Antibody substitutions at the surface of a helix-turn-helix regulator

The target is a helix-turn-helix transcriptional regulator from Priestia, possibly a single domain of it: MKEFKLRGKVVRMARILKSIKGRELADRTGISYRYLSKIELEERSVSVRNEFKLIREFRELGISEAELLALTLIVNYQKSEVQ

The starting binder is an antibody Fv: VH: EVQLQQSGAELVKPGASVKLSCTASGFTMTLQWIHWVKQRPEQGLEWIGRIFPYDSATKYDPKFQGKATITADTSSNTAYLQLSSLTSEDTAVYYCARSYANAYWGQGTTLTVSS VL: DIVLTQSQKFMSTSVGDRVSVTCKASQNVNSFLAWYQQKPGQSPKALIYSASNRISGVPDRFTGSGSGTDFTLTISNVQSEDLAEYFCQQSRSTPYTFGGGTKLEIK

Folding the sequences together gives this model.
């Protein structure tokens, strides 16, 4: 994965698309549930290591990096529409 | 070319320990989940655990807690599986693997525990 | 632990046939199921991930289907090189578990 930063909103969207609870994703990645929750609310940034852990786990869950990029573009586009 | 090259066959006595290795070429394992899997002819495939070499985060099947220790050395691009207090039940082929979705499996290491 | 049951331990078929290998999970695994092929003397090779997504380079004759607890790997137009053992694996929750395998023999 290159050139896009994984947004917390995208993490939440992708997880929900695969019917994975926040606690399940935390367990799968080894990221604490409390910290993952803050990531999803975008109260904390995603570190490089946690970004890769999330991307690898999403790939295992059937969400490709291209699909994560597509979700990211949608989220960023909605933000750019704000006046 | 992506490869996982595993160490050679081992013949060991009961009660000993062994450390098996898995070296990556064609990619850097530092930011990848590396898994270990045990295979016995009549018992099939068993997931032992995994490691994220960057921070050495590990997860194990509880059945292998105390038996198996997974480590990694990012400078040599190598993951390790250490098995302790060996018994005949540990006789198996052991595989390392990267990511199940793009599964690159090592060639396997045969461990024989013989009295 | 989630138990995966492959009730067919052995299957025999002929080149050109269509065969289906089944896998039943003891609990809902959503679509988090993979299929592996292991030819004699070789390490496992992934065929299907996420129930139905074919790994790049795997022939179109391999098709994965199902969700929840019931899954099927279908091999259409079986070829002689498909002689192998086939395993399912769930990745819904750790420990990740495998089915007992189905050995496919070609007459």

The site is largely helical and highly charged. Basic R28, R49, K53, R56 and R59 lie among acidic E24, D27, E57 and E60, with hydrophobic surface at I20, F52 and L61. Target residues carry no prefix, while H: and L: mark the antibody's heavy and light chains, each numbered sequentially. Every structure and outcome here comes from prediction, not measurement. Each mutant is compared with the reference, the best design so far.

With H:S99D in CDR-H3, the modelled interface deteriorates. The serine donates a hydrogen bond to E60, whereas the mutant has no reliable pose. Aspartate probably puts a repelling charge beside that glutamate.

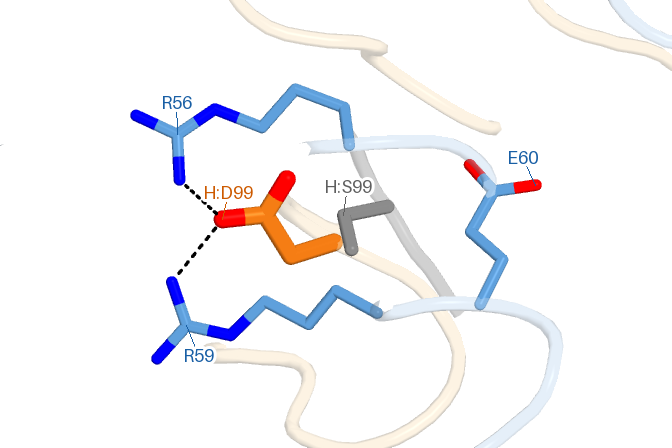
H:S99D near R56, R59 and E60, with the old side chain gray, the new one orange and target residues blue. Here and below, any dashes link polar atoms that lie close in one sampled model; the text counts only contacts that most of the models share.

Combining H:N102S in CDR-H3 with L:N30W in CDR-L1 leaves predicted binding about level. Neither residue at H:102 makes steady contact. L:N30 only grazes K18 and S19, while tryptophan rests against R23 and E24. The pose shifts, adding packing elsewhere but breaking the H:R50–E57 and H:D55–R49 salt bridges, so gains and losses may cancel. The reference stays.

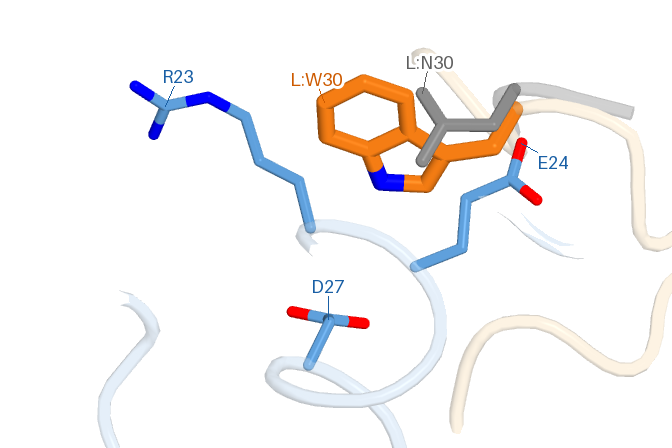
L:N30W near R23, E24 and D27, with the old binder laid onto the new pose.

The CDR-H1 mutant H:Q32E is expected to be a stronger binder. Glutamine hydrogen-bonds to R56; glutamate packs against it and forms salt bridges with both R56 and R59. Adding negative charge with little change in shape appears to suit these arginines, even though H:R98 now lies near the like-charged R59. This mutant becomes the reference.

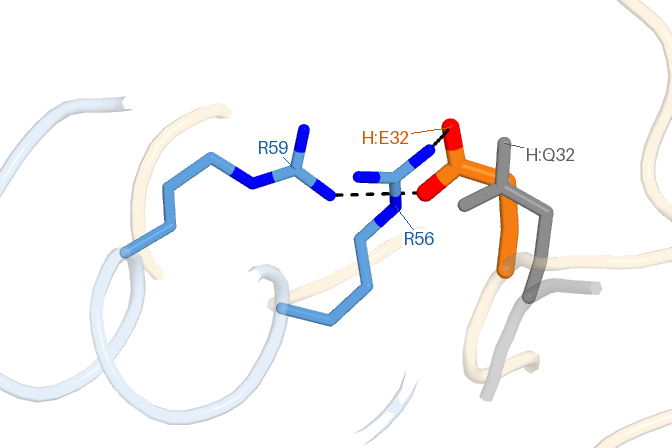
H:Q32E with R56 and R59.

When H:E32Q is paired with L:S91Q in CDR-L3, the modelled interface deteriorates sharply. No dependable pose remains. The reversion gives up the new salt bridges, but the starting design docks with that same glutamine, which implicates L:S91Q. The backbone of L:S91 bonds to R28, and a longer side chain may not fit there.

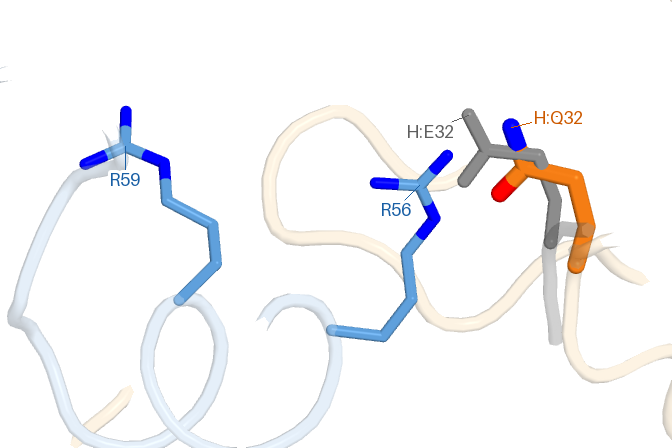
H:E32Q with R56 and R59.

H:L31N in CDR-H1 with H:F52V in CDR-H2 is expected to be a much weaker binder. In the reference, both residues pack against the target's F52; H:F52 also covers K53, and the H:L31 backbone bonds to R56. The mutant cannot be placed with confidence. Lost hydrophobic surface is a plausible cause, though the two effects cannot be separated.

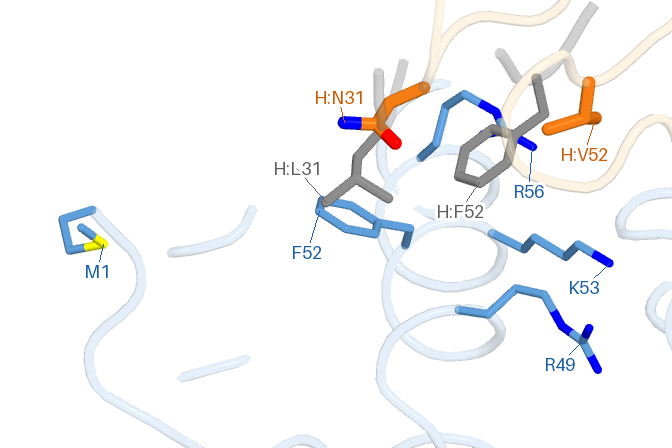
H:L31N and H:F52V near R49, F52, K53 and R56 of the target.

H:K59F, in CDR-H2, makes little difference to the modelled interface. Lysine forms a salt bridge with D27 and a hydrogen bond to its backbone. Phenylalanine instead lies against R28, T29 and G30, apparently an even trade of polar bonds for packing. Lysine is retained.

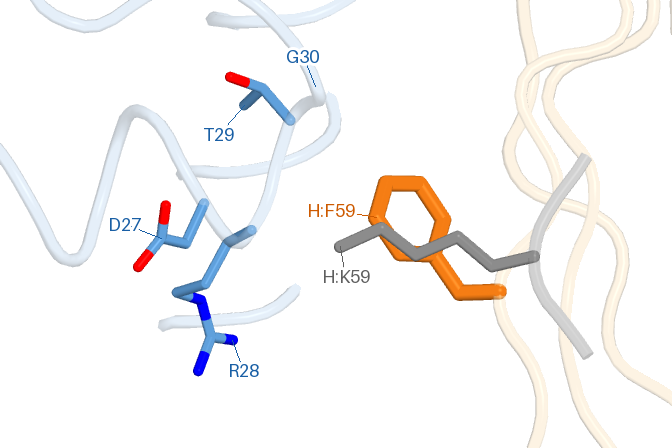
H:K59F beside D27, R28, T29 and G30.

Predicted binding also holds steady with L:F32W in CDR-L1. Both rings pack on I20 and L61, so the larger one seems to find nothing more to grip. It is not carried forward.

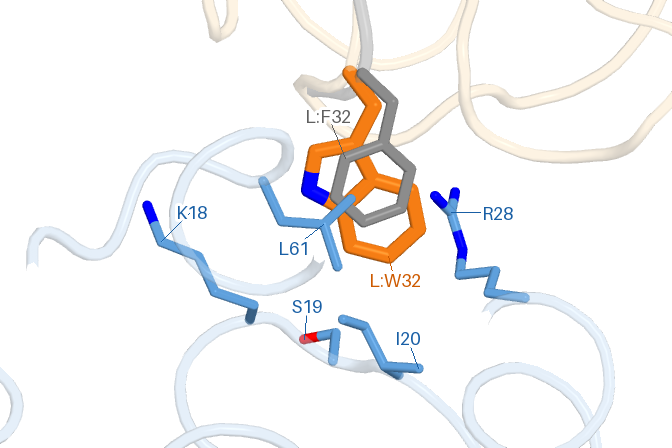
L:F32W near K18, I20 and L61.

H:F52Y together with L:S91T makes the modelled interface deteriorate severely. The phenylalanine packs on the target's F52 and K53, and the serine backbone bonds to R28, but the mutant has no trustworthy pose. An added hydroxyl or methyl group could crowd a close fit, and either substitution might be responsible.

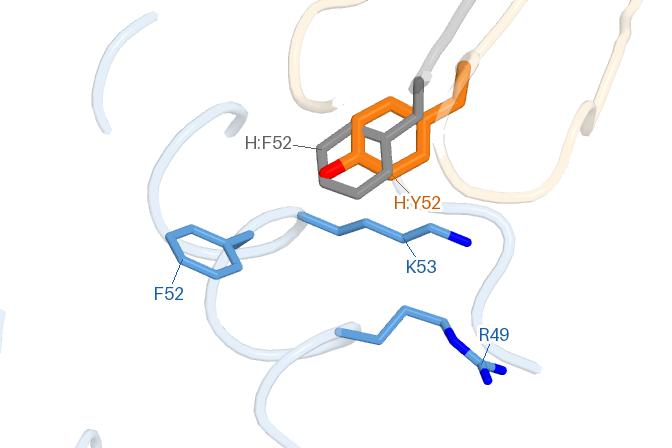
H:F52Y near the target's R49, F52 and K53.

The CDR-H2 pair H:R50K and H:D55M is expected to give a weaker binder. H:R50 links E57 with the R28 backbone, and H:D55 forms salt bridges with R49 and K53. The mutant's placement is uncertain. Lysine keeps the charge but lacks arginine's reach and broad hydrogen-bonding group, while methionine has no charge at all, so both may contribute.

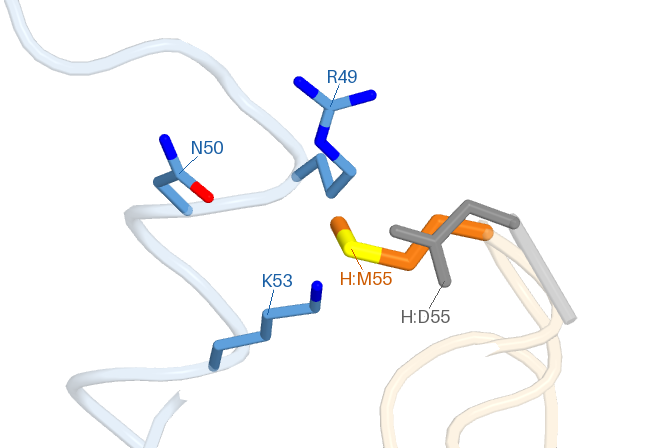
H:D55M near R49, N50 and K53, with the mutant laid onto the earlier design's pose.

H:L31V leaves the modelled interface roughly as good as before. Valine preserves both the packing on the target's F52 and the backbone bond to R56, suggesting that a smaller hydrophobic residue suffices. The reference keeps leucine.

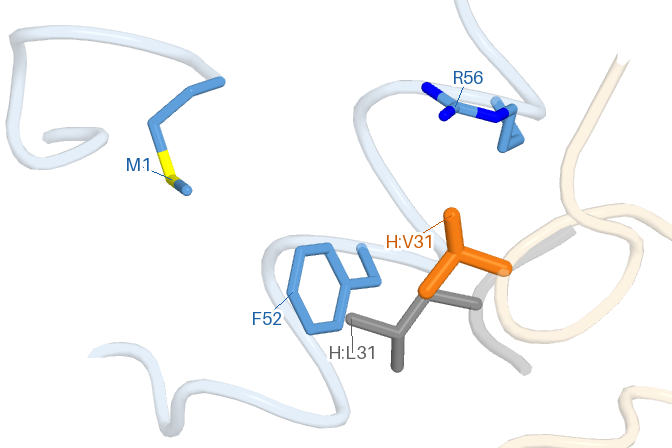
H:L31V near the target's M1, F52 and R56.

With L:T94F in CDR-L3, the modelled interface improves. Threonine has no steady partner, whereas phenylalanine packs on R28, whose long, flat-ended side chain suits an aromatic neighbor. E60 loses its bond to the H:Y100 backbone but gains packing from H:W33, a salt bridge with H:R50 and a hydrogen bond from L:Y96. The benefit may therefore extend beyond the new ring. This mutant is the new reference.

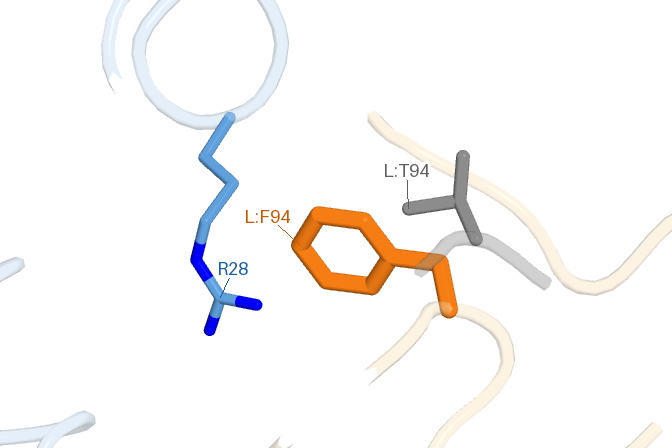
L:T94F with R28.

A weaker binder is expected from L:F94S with L:Y96H, both in CDR-L3. Neither new residue holds a contact, so the packing on R28 and the tyrosine's hydrogen bonds to R28 and E60 disappear. H:W33 and H:R50 also let go of E60. The shorter side chains probably cannot reach the target, though their separate costs are unknown.

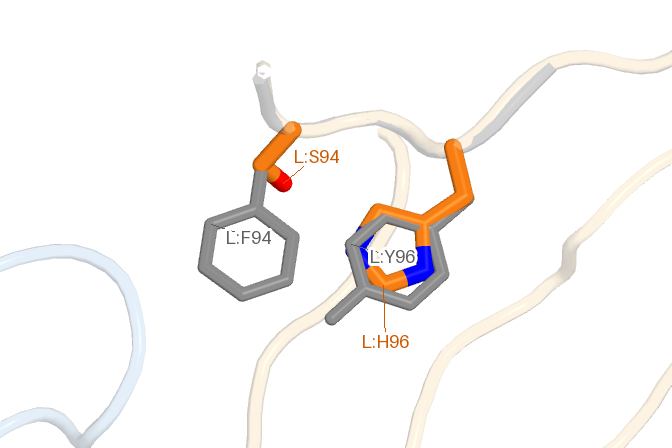
L:F94S and L:Y96H, with the old binder laid onto the new pose and no target residue close enough to draw.

H:A57E in CDR-H2 is next combined with L:F32L, and the modelled interface improves. Alanine scarcely reaches K53, while glutamate packs against T29, G30 and K53. Leucine keeps the contact with L61 but gives up those with K18 and I20. Filling space beside H:57 could explain the gain, but neither substitution is tested alone. Both enter the reference.

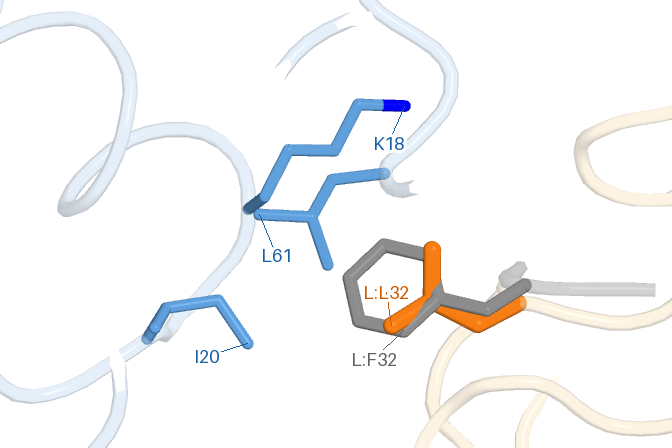
L:F32L near K18, I20 and L61.

H:E57T with H:K59R is expected to be a stronger binder. Threonine gives up the packing on T29 and G30 but stays against K53 and hydrogen-bonds to it. Lysine at H:59 now packs on D27 and bonds to its backbone; arginine keeps that bond and adds a salt bridge. Better-placed polar groups may account for the joint gain, and both are carried forward.

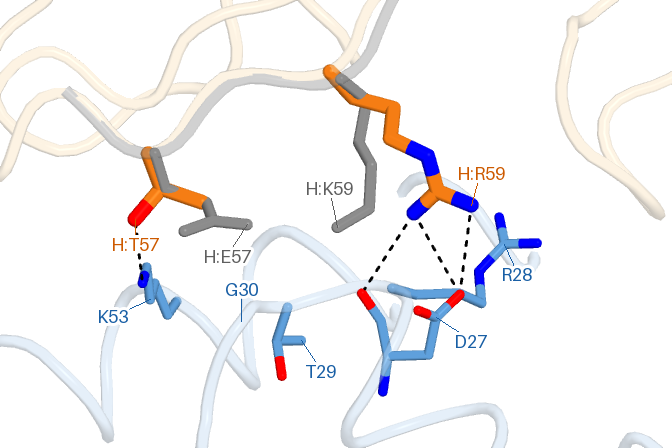
H:E57T and H:K59R near D27, T29 and K53.

On introducing H:W33Y in CDR-H1 with H:T57E, the modelled interface deteriorates. Tryptophan packs on T29, K53, R56 and E60 and donates a hydrogen bond to E57, while tyrosine retains only the R56 contact. The new glutamate replaces threonine's hydrogen bond to K53 with a salt bridge. Losing the broad indole ring is the likelier cause, although the pairing leaves this open.

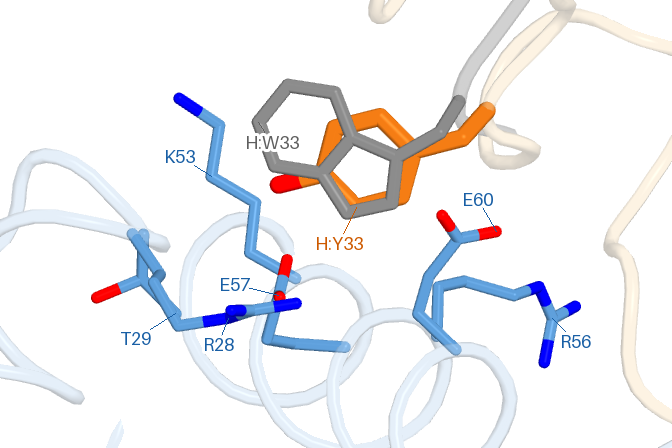
H:W33Y near T29, K53, R56, E57 and E60.

H:S99F with L:S50H in CDR-L2 is expected to be a weaker binder. H:S99 hydrogen-bonds to R59 through its own backbone and also to E60, whereas phenylalanine merely brushes them. Histidine replaces a marginally engaged serine, bonding to the R59 backbone and packing on G62, which L:Y49 no longer touches. These gains apparently fail to repay the lost hydrogen bonds.

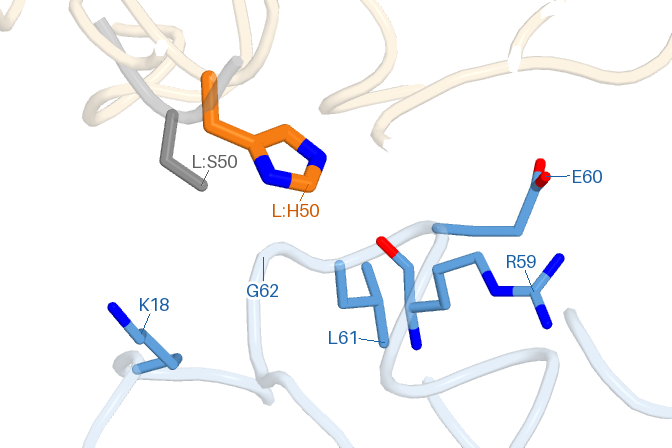
L:S50H near R59, E60, L61 and G62.

The best design carries H:Q32E, H:A57T, H:K59R, L:F32L and L:T94F. Its interface is modelled with confidence, and it is expected to be a much stronger binder than the start.

Its sequence is: VH: EVQLQQSGAELVKPGASVKLSCTASGFTMTLEWIHWVKQRPEQGLEWIGRIFPYDSTTRYDPKFQGKATITADTSSNTAYLQLSSLTSEDTAVYYCARSYANAYWGQGTTLTVSS VL: DIVLTQSQKFMSTSVGDRVSVTCKASQNVNSLLAWYQQKPGQSPKALIYSASNRISGVPDRFTGSGSGTDFTLTISNVQSEDLAEYFCQQSRSFPYTFGGGTKLEIK

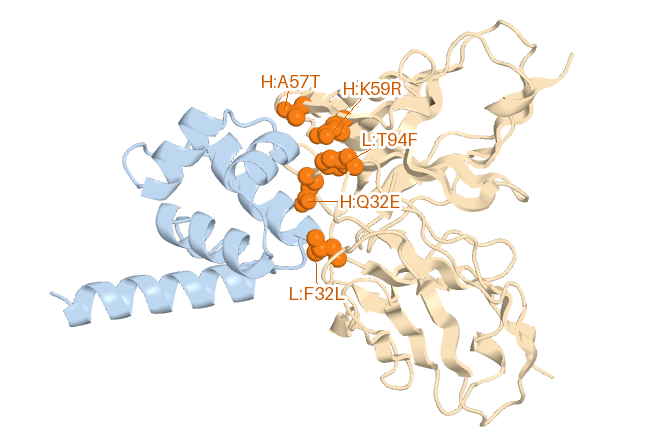
The final complex, with the target pale blue, the binder pale orange and side chains that differ from the start as orange spheres.

For this target, the predictions favor charges matched to their local partners: glutamate at H:32 for R56 and R59, aspartate at H:55 for R49 and K53, and arginine at H:50 for E57 and E60. Threonine at H:57 and arginine at H:59 together serve K53 and D27. They also favor tryptophan at H:33 across the middle of the site, phenylalanine at L:94 against R28, and hydrogen-bonding L:Y96 and H:S99 at E60. Hydrophobic residues at H:31 and L:32 cover the target's F52 and L61, with some freedom in size.

The predictions argue against an acid at H:99 and glutamine at L:91. On the less certain evidence of paired substitutions, they also discourage bulk at H:99, even modest enlargement of L:S91, replacement of H:F52, and smaller residues at H:33, L:94 or L:96.